# Fitting an antibody to a loop-rich site on a VOC domain protein

A surface built from loops poses a mixed chemical problem. Nonpolar side chains lie among charges and exposed backbone groups, and a binder must cover the former without stripping the latter of hydrogen-bond partners. Our target, a bacterial VOC domain-containing protein, presents such a surface to an antibody Fv. All structures and binding effects here are predicted by computer, with none measured in a laboratory.

Target sequence: MVKTIQYRFHHIGIPTTVKREGERYSSTFKMYTSGGEESPYRIQYHRFEEDCPLHPLIKTKTHVAFQVDDLQAAIAGQEIILGPYEPFNGFKVAMIIDSDSPIELIETTLSEEEIWYKHHNNSVIYPEDGLT

Starting Fv: VH: EVQLVQSGAEVKKPGSSVKVSCKASGGSFRGSTISWVRQAPGQGLEWMGGIDILFGYINYAQKFQGRVTITADESTSTAYMELSSLRSEDTAVYYCARSLVAAWGMDIWGQGTLVTVSS VL: NFMLTQPHSVSESPGKTVTISCTRSSGNIGDYYVYWYQQRPGSAPTTVIYRNDKRPSGVPDRFSGSIDSSSNSASLTISGLKTEDEADYYCQSFDYKSSEGVFGGGTKLTVL

Co-folded model of the target and the binder:
């Protein structure tokens, strides 16, 4: 029996050059992120610094993010352009390419409250979170 | 600034293994990717593999899979490359090189380690 | 999987400009980063261009990198050539399908 991977929409990430209200800086990736949870459509915006080391397609193309139950199964055989990694405990992420489109894949056991409203020890994206 | 200092030259017999070290100083080791590149006499550069310290994953060139092992020790800021089942064509200078996390280029190079494989 | 193709050698006189090409065999070169390394005889490589067109600290501004999507190639351009620029030059990119680095074959620059 072939196991089917279920993909649940999580968010859209849009590259922008415009500074936005409430953006948060990641020193790890040299980029700013804004939006997401405030939008009923779950749209995030990313503004990249010149020295951002991320893959060019991540910096230039809109990506769609999906939650999956098994990240390793979802990335098997795929062109992986970032990760897999754990930005904070309980939240695993990878980015892949599907026909020149970046796709983000998320495996998490955390609730929405735990994802968005809690300080996260050992955050690789926001190292300052571990300092509060 | 980051510097990469490698272990000294080695002479090895066919069928043995070699382990080359690469110690980083003057910067963050955890925010780095360490790649291993070799150069046989009179030849070009050849990528062997690399480790992303922050993300904790390792890539190996297909040519070397099964013979190369790359590791890192954050407590000593040292990366290692071990090449097993050595052959005479493995005679080369072995370089380590660093880049920023998530990037697989090189911005800082070690001095190189000559490994000679002879009977 | 892709290859990066460089000319085997180039030469030019001091004070002139040389361009070294690096042609990608498949996939759009603009979707990936290209790096350029200089290797003088008997020495370790050093990086002269990272992420297509950026210079590390200490690299003269007469070194520049560019991408040409129409020819699917990257270029290293060295203006105001000096005898100290005589070296081997390598381009490099990463193949995200095979998860391995790919070097060009190298170009020997002679300054006559």
């Amino acid at each position: 029996m072939v196991k089917t991977i279920q993909y649940r929409f999580h968010h859209i990430g849009i590259p922008t050059t415009v500074k936005r209200e409430g953006e948060r800086y990641s020193s790890t990736f040299k980029m700013y992120t804004s939006g997401g949870e405030e939008s009923p459509y779950r749209i995030q915006y990313h503004r990249f610094e010149e020295d951002c080391p991320l893959h060019p397609l991540i910096k230039t193309k809109t990506h769609v993010a999906f939650q999956v139950d098994d990240l390793q199964a979802a990335i098997a055989g795929q062109e992986i352009i970032l990760g897999p990694y754990e930005p904070f405990n309980g939240f695993k992420v990878a980015m892949i390419i599907d026909s020149d489109s970046p796709i983000e894949l998320i495996e998490t056991t955390l609730s929405e409250e735990e994802i968005w409203y809690k300080h996260h020890n050992n955050s690789v994206i926001y190292p300052e979170d571990g300092l509060t | 600034e980051v510097q990469l200092v490698q272990s000294g030259a080695e002479v090895k017999k066919p069928g043995s293994s070699v382990k080359v070290s690469c110690k980083a100083s003057g910067g963050s080791f955890r925010g780095s990717t360490i790649s291993w590149v070799r150069q046989a006499p009179g030849q070009g550069l050849e990528w062997m593999g690399g480790i992303d310290i922050l993300f904790g994953y390792i890539n190996y060139a297909q040519k070397f899979q099964g013979r190369v092992t790359i590791t890192a020790d954050e407590s000593t800021s040292t990366a290692y490359m071990e090449l097993s089942s050595l052959r005479s064509e493995d005679t080369a200078v072995y370089y380590c090189a660093r880049s920023l996390v998530a990037a697989w280029g090189m911005d800082i190079w070690g001095q190189g380690t000559l490994v000679t494989v002879s009977s | 999987n892709f290859m990066l193709t460089q000319p085997h050698s180039v030469s030019e006189s001091p004070g002139k400009t040389v361009t070294i090409s690096c042609t990608r065999s498949s996939g759009n070169i603009g979707d990936y980063y290209v790096y350029w390394y200089q290797q003088r005889p008997g020495s370790a490589p050093t990086t002269v261009i990272y992420r297509n067109d950026k210079r590390p600290s200490g690299v003269p501004d007469r070194f520049s990198g560019s991408i040409d999507s129409s020819s699917n190639s990257a270029s290293l351009t060295i203006s105001g050539l000096k005898t100290e620029d005589e070296a081997d030059y390598y381009c490099q990119s990463f193949d995200y399908k095979s998860s391995e680095g790919v070097f060009g074959g190298g170009t020997k620059l002679t300054v006559l």

Numbering runs sequentially along each chain. Binder residues are marked VH or VL, and all others belong to the target. Each candidate is compared with the parent, the best design so far.

## 1. VH L100Q

VH Leu100, in CDR-H3, rests against Pro53. L100Q is expected to improve binding, and this candidate becomes the parent.

Glutamine keeps the proline contact and adds a hydrogen bond to the Asp51 backbone, which probably explains the gain. Elsewhere, the VL Asp31 backbone gains a hydrogen bond to His55, while VL Arg51 comes near the similarly charged Lys59.

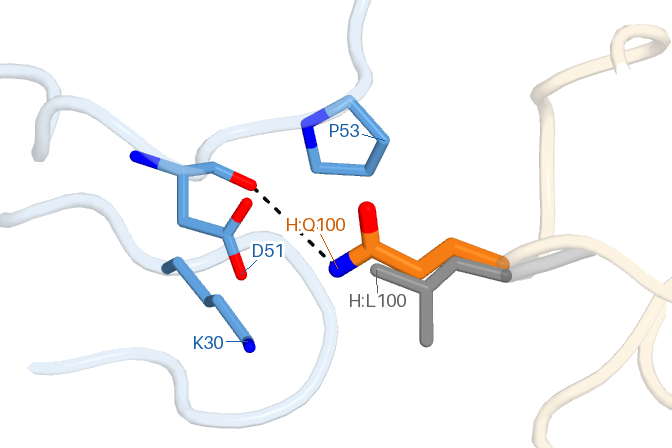
VH L100Q, with the old side chain in gray, the new one in orange and target Lys30, Asp51 and Pro53 in blue. These views use one predicted model apiece and draw its polar contacts as dashes; the discussion ignores those that don't recur across predictions.

## 2. VH G31T

VH Gly31, in CDR-H1, makes no lasting target contact. For the G31T variant, the predicted strength of binding grows, and the substitution is kept.

Threonine makes no lasting contact either, so contacts do not explain the result. Replacing flexible glycine may steady the loop.

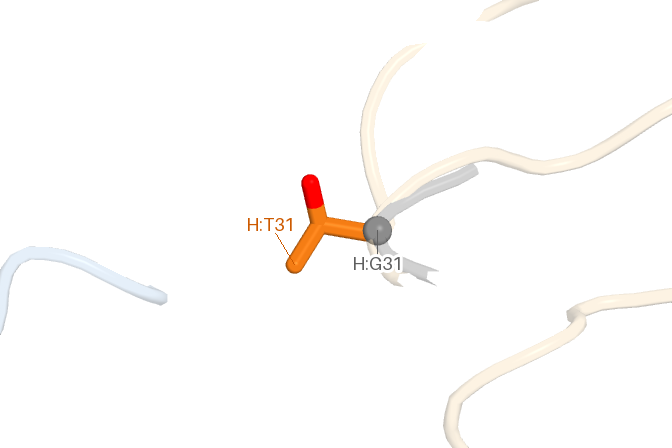
VH G31T, with no target residue near enough to draw.

## 3. VH V101F

VH Val101, in CDR-H3, lies against Thr28. Should V101F be adopted, the target is predicted to be held far more weakly. The parent stays.

No reliable bound structure emerges for this candidate. The aromatic ring may be too large for the space that valine occupies.

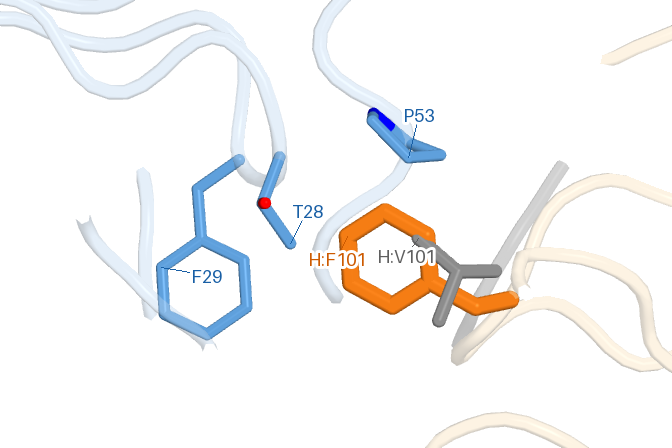
VH V101F beside target Thr28, Phe29 and Pro53.

## 4. VH L54W + VL Y33G

VH Leu54, in CDR-H2, touches Val124. VL Tyr33, in CDR-L1, lies against target Leu54 and Pro56, and hydrogen-bonds to that leucine's backbone and to Lys59. Should the binder carry L54W + Y33G, its computed affinity will fall sharply, so neither is kept.

The complex cannot be modelled with confidence. Losing the tyrosine's interactions, adding tryptophan's bulk, or both could be responsible.

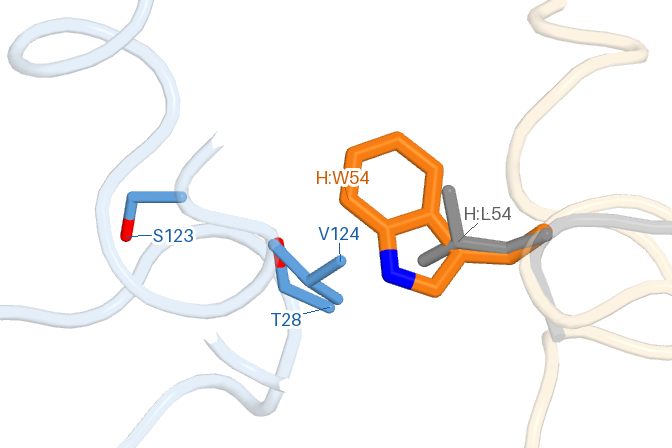
VH L54W, laid onto the parent's pose, near target Thr28, Ser123 and Val124.

## 5. VL Y96L

VL Tyr96, in CDR-L3, contacts His55, Glu79 and Ile81. Y96L is expected to weaken binding greatly, and tyrosine stays.

The candidate's placement on the target is uncertain, so there are no new contacts to interpret. This parent may depend on the ring to seat the loop.

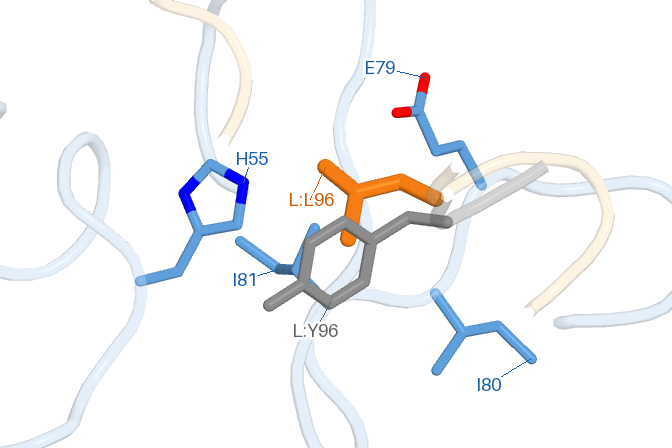
VL Y96L, laid onto the parent's pose, with target His55, Glu79, Ile80 and Ile81.

## 6. VL D31P

VL Asp31, in CDR-L1, touches Leu57 and hydrogen-bonds through its backbone to His55, but sits near another negative charge, Asp100. For the D31P variant, modelled binding persists at about the same strength. The parent is retained.

Proline keeps only the Leu57 contact. Relief from charge repulsion plausibly offsets the lost hydrogen bond.

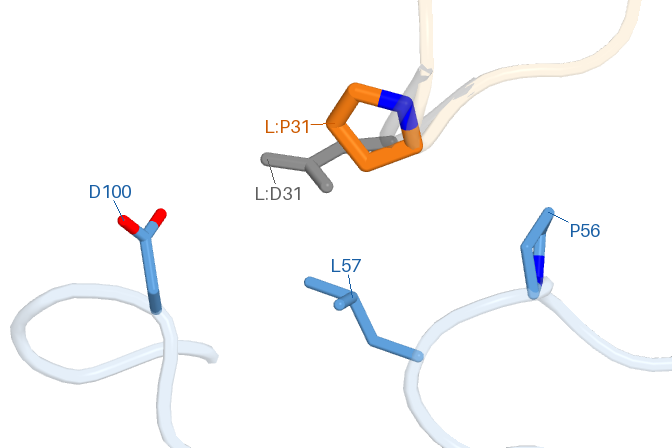
VL D31P near target Pro56, Leu57 and Asp100.

## 7. VH F55V

VH Phe55, in CDR-H2, nestles among Phe29, Leu82 and Tyr85. Should F55V be adopted, the predicted hold on the target will be much weaker. Phenylalanine remains.

No dependable binding arrangement is found. Valine is probably too short to fill this hydrophobic, partly aromatic patch.

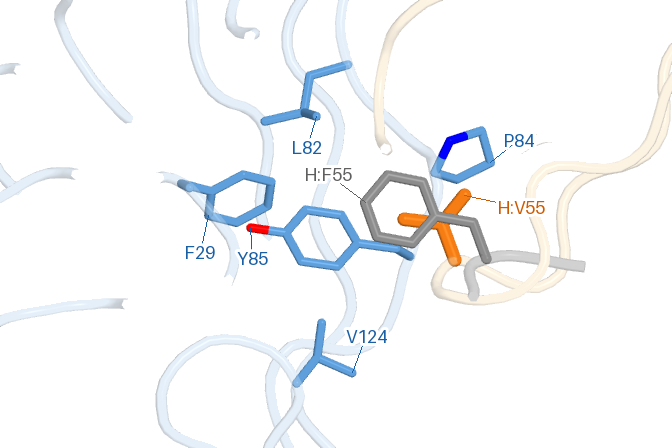
VH F55V with target Phe29, Leu82, Pro84, Tyr85 and Val124.

## 8. VH L54T

VH Leu54 makes a nonpolar contact with Val124. Should the binder carry L54T, its predicted affinity will fall, so leucine stays.

Threonine only grazes Thr28 and Val124. VH Gln100 gains a hydrogen bond to Asp51, while VL Tyr32 loses one to Glu79. The shorter, more polar side chain likely covers Val124 less well.

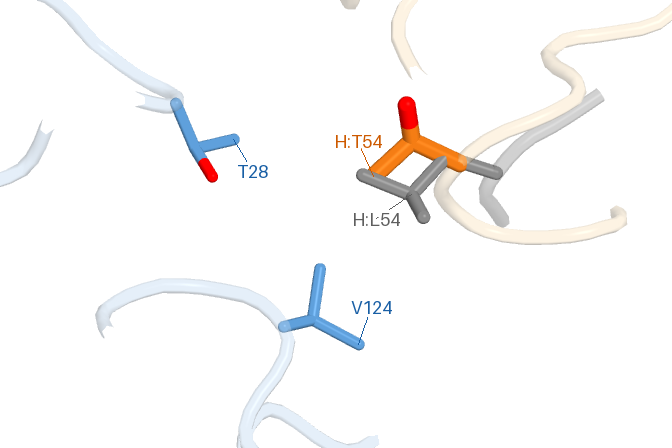
VH L54T beside target Thr28 and Val124.

## 9. VL D31N

VL Asp31 still contacts His55 and Leu57, with Asp100 close by. D31N is expected to improve binding, and it is carried forward.

Asparagine preserves both contacts and hydrogen-bonds to Asp100. Like proline it removes the charge, but it also retains the backbone bond to His55, a likely reason that it fares better.

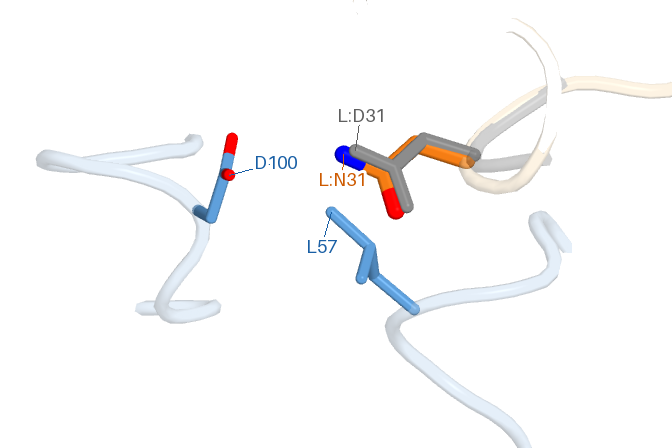
VL D31N with target Leu57 and Asp100.

## 10. VL K97I

VL Lys97, in CDR-L3, leans on Glu79. For the K97I variant, the computed strength of binding is about unchanged, and the parent stands.

Isoleucine touches the same glutamate, which suggests that lysine's positive charge contributes little here.

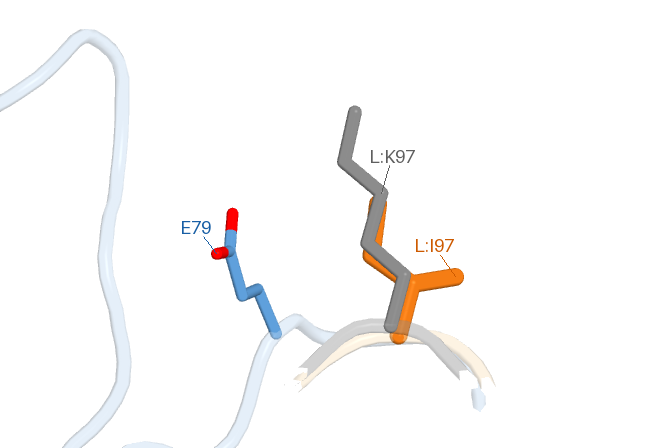
VL K97I next to target Glu79.

## 11. VL S99Q

VL Ser99, also in CDR-L3, has no persistent partner on the target. Should S99Q be adopted, the target is predicted to be held more tightly. This candidate becomes the parent.

Glutamine hydrogen-bonds to the Ile80 backbone, apparently spanning a gap too wide for serine.

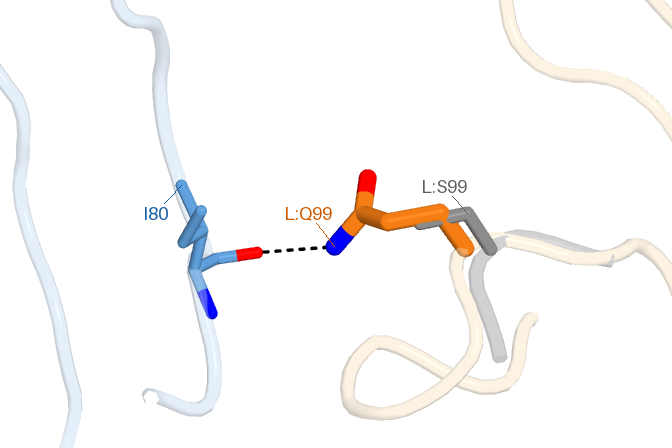
VL S99Q beside target Ile80.

## 12. VL Y96L

In the current parent, VL Tyr96 touches His55, Glu79, Ile80 and Ile81. Should this binder carry Y96L, its modelled affinity will hold roughly steady. The parent is unchanged.

Leucine contacts His55, Glu79 and Ile81, and its backbone hydrogen-bonds to that of Ile80. VH Phe55 gains contact with Gly83, while VL Asn31, VL Tyr32 and VL Lys54 each lose an interaction.

The same substitution fares far worse in candidate 5. The parent has since acquired VL D31N and VL S99Q, whose added bonds may make the ring dispensable.

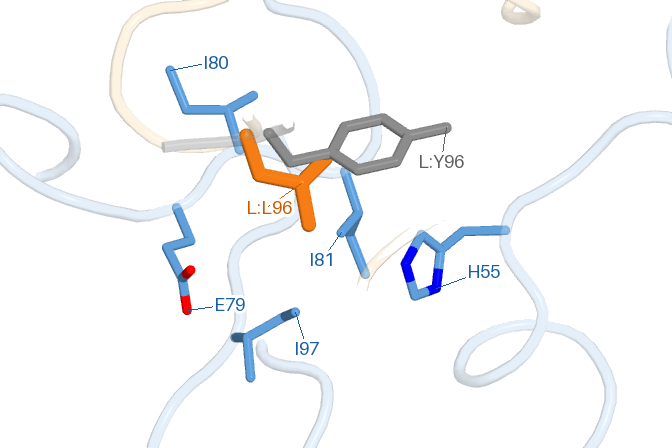
VL Y96L among target His55, Glu79, Ile80 and Ile81.

## 13. VH Y57Q + VH A103D

VH Tyr57, in CDR-H2, rests on Gly83, and VH Ala103, in CDR-H3, brushes Pro53. Y57Q + A103D is expected to improve binding, and both are kept.

The new glutamine hydrogen-bonds to the Gly83 backbone, whereas the aspartate still only skims Pro53. Among other shifts, VH Gln100 trades the Asp51 backbone for Lys30, and VL Tyr96 forms a backbone-to-backbone bond with Ile80. The Gly83 bond may help, but neither substitution is tested alone.

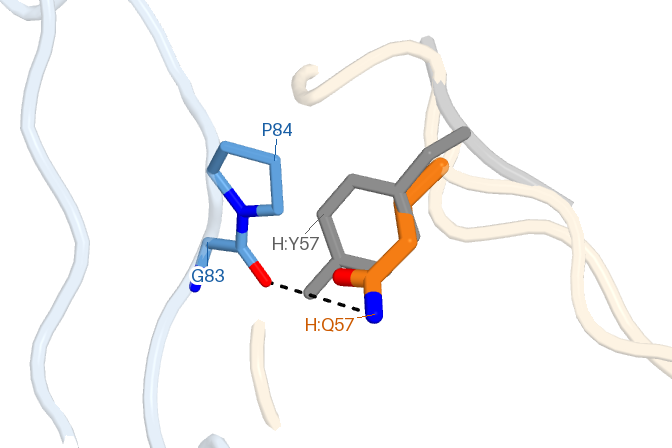
VH Y57Q with target Gly83 and Pro84.

## 14. VL Y96N

VL Tyr96 now combines its Ile80 backbone bond with packing against His55 and Glu79 through Ile81. For the Y96N variant, predicted binding persists at a similar strength, and the parent stays.

Asparagine loses His55 but keeps the rest, adding a side-chain hydrogen bond to the Ile80 backbone. In this parent, that bond may compensate for the missing ring.

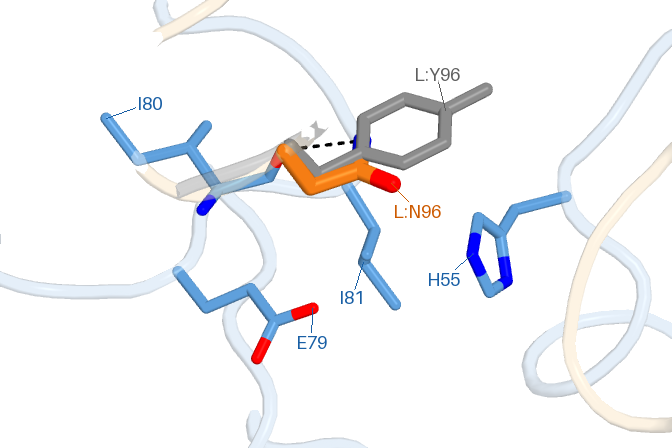
VL Y96N near target His55, Glu79, Ile80 and Ile81.

## What this target asks of a binder

Candidate 13 is the best overall, with predicted binding far better than the start. It carries VH G31T + Y57Q + L100Q + A103D and VL D31N + S99Q.

Final Fv: VH: EVQLVQSGAEVKKPGSSVKVSCKASGGSFRTSTISWVRQAPGQGLEWMGGIDILFGQINYAQKFQGRVTITADESTSTAYMELSSLRSEDTAVYYCARSQVADWGMDIWGQGTLVTVSS VL: NFMLTQPHSVSESPGKTVTISCTRSSGNIGNYYVYWYQQRPGSAPTTVIYRNDKRPSGVPDRFSGSIDSSSNSASLTISGLKTEDEADYYCQSFDYKSQEGVFGGGTKLTVL

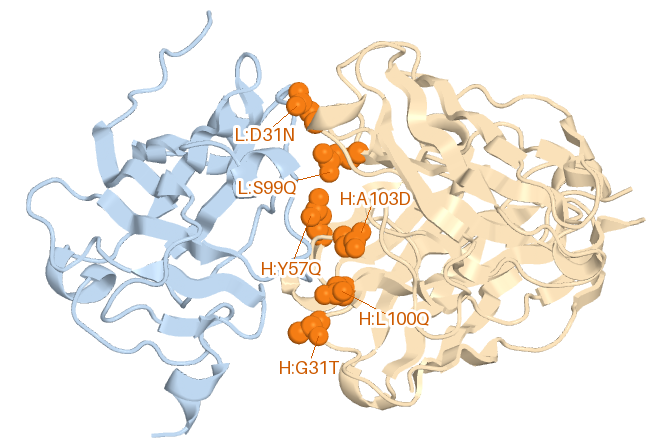
The final complex, with the target pale blue, the binder pale orange and side chains that differ from the start as orange spheres.

The predictions favor well-fitted hydrophobic side chains on VH: an aromatic ring at VH 55 against Phe29, Leu82 and Tyr85, leucine at VH 54 against Val124, and compact valine at VH 101. On VL, the modelled interface retains VL Tyr33 against the loop around Pro56, plus salt bridges from VL Arg51 to Asp51 and VL Lys54 to Glu50, though none of these is varied alone.

Around these contacts, the predictions favor neutral amides: glutamines at VH 57, VH 100 and VL 99 to reach the target's backbone or Lys30, and asparagine at VL 31 in place of an acid, although its bond to Asp100 is absent from the final model. Threonine is preferred to glycine at VH 31. VL 97 tolerates isoleucine, while VL 96 tolerates smaller residues only in the later parents.

The predictions argue against shrinking VH 54 or VH 55, adding a bulky ring at VH 101, combining VH L54W with VL Y33G, or placing a negative charge beside Asp100.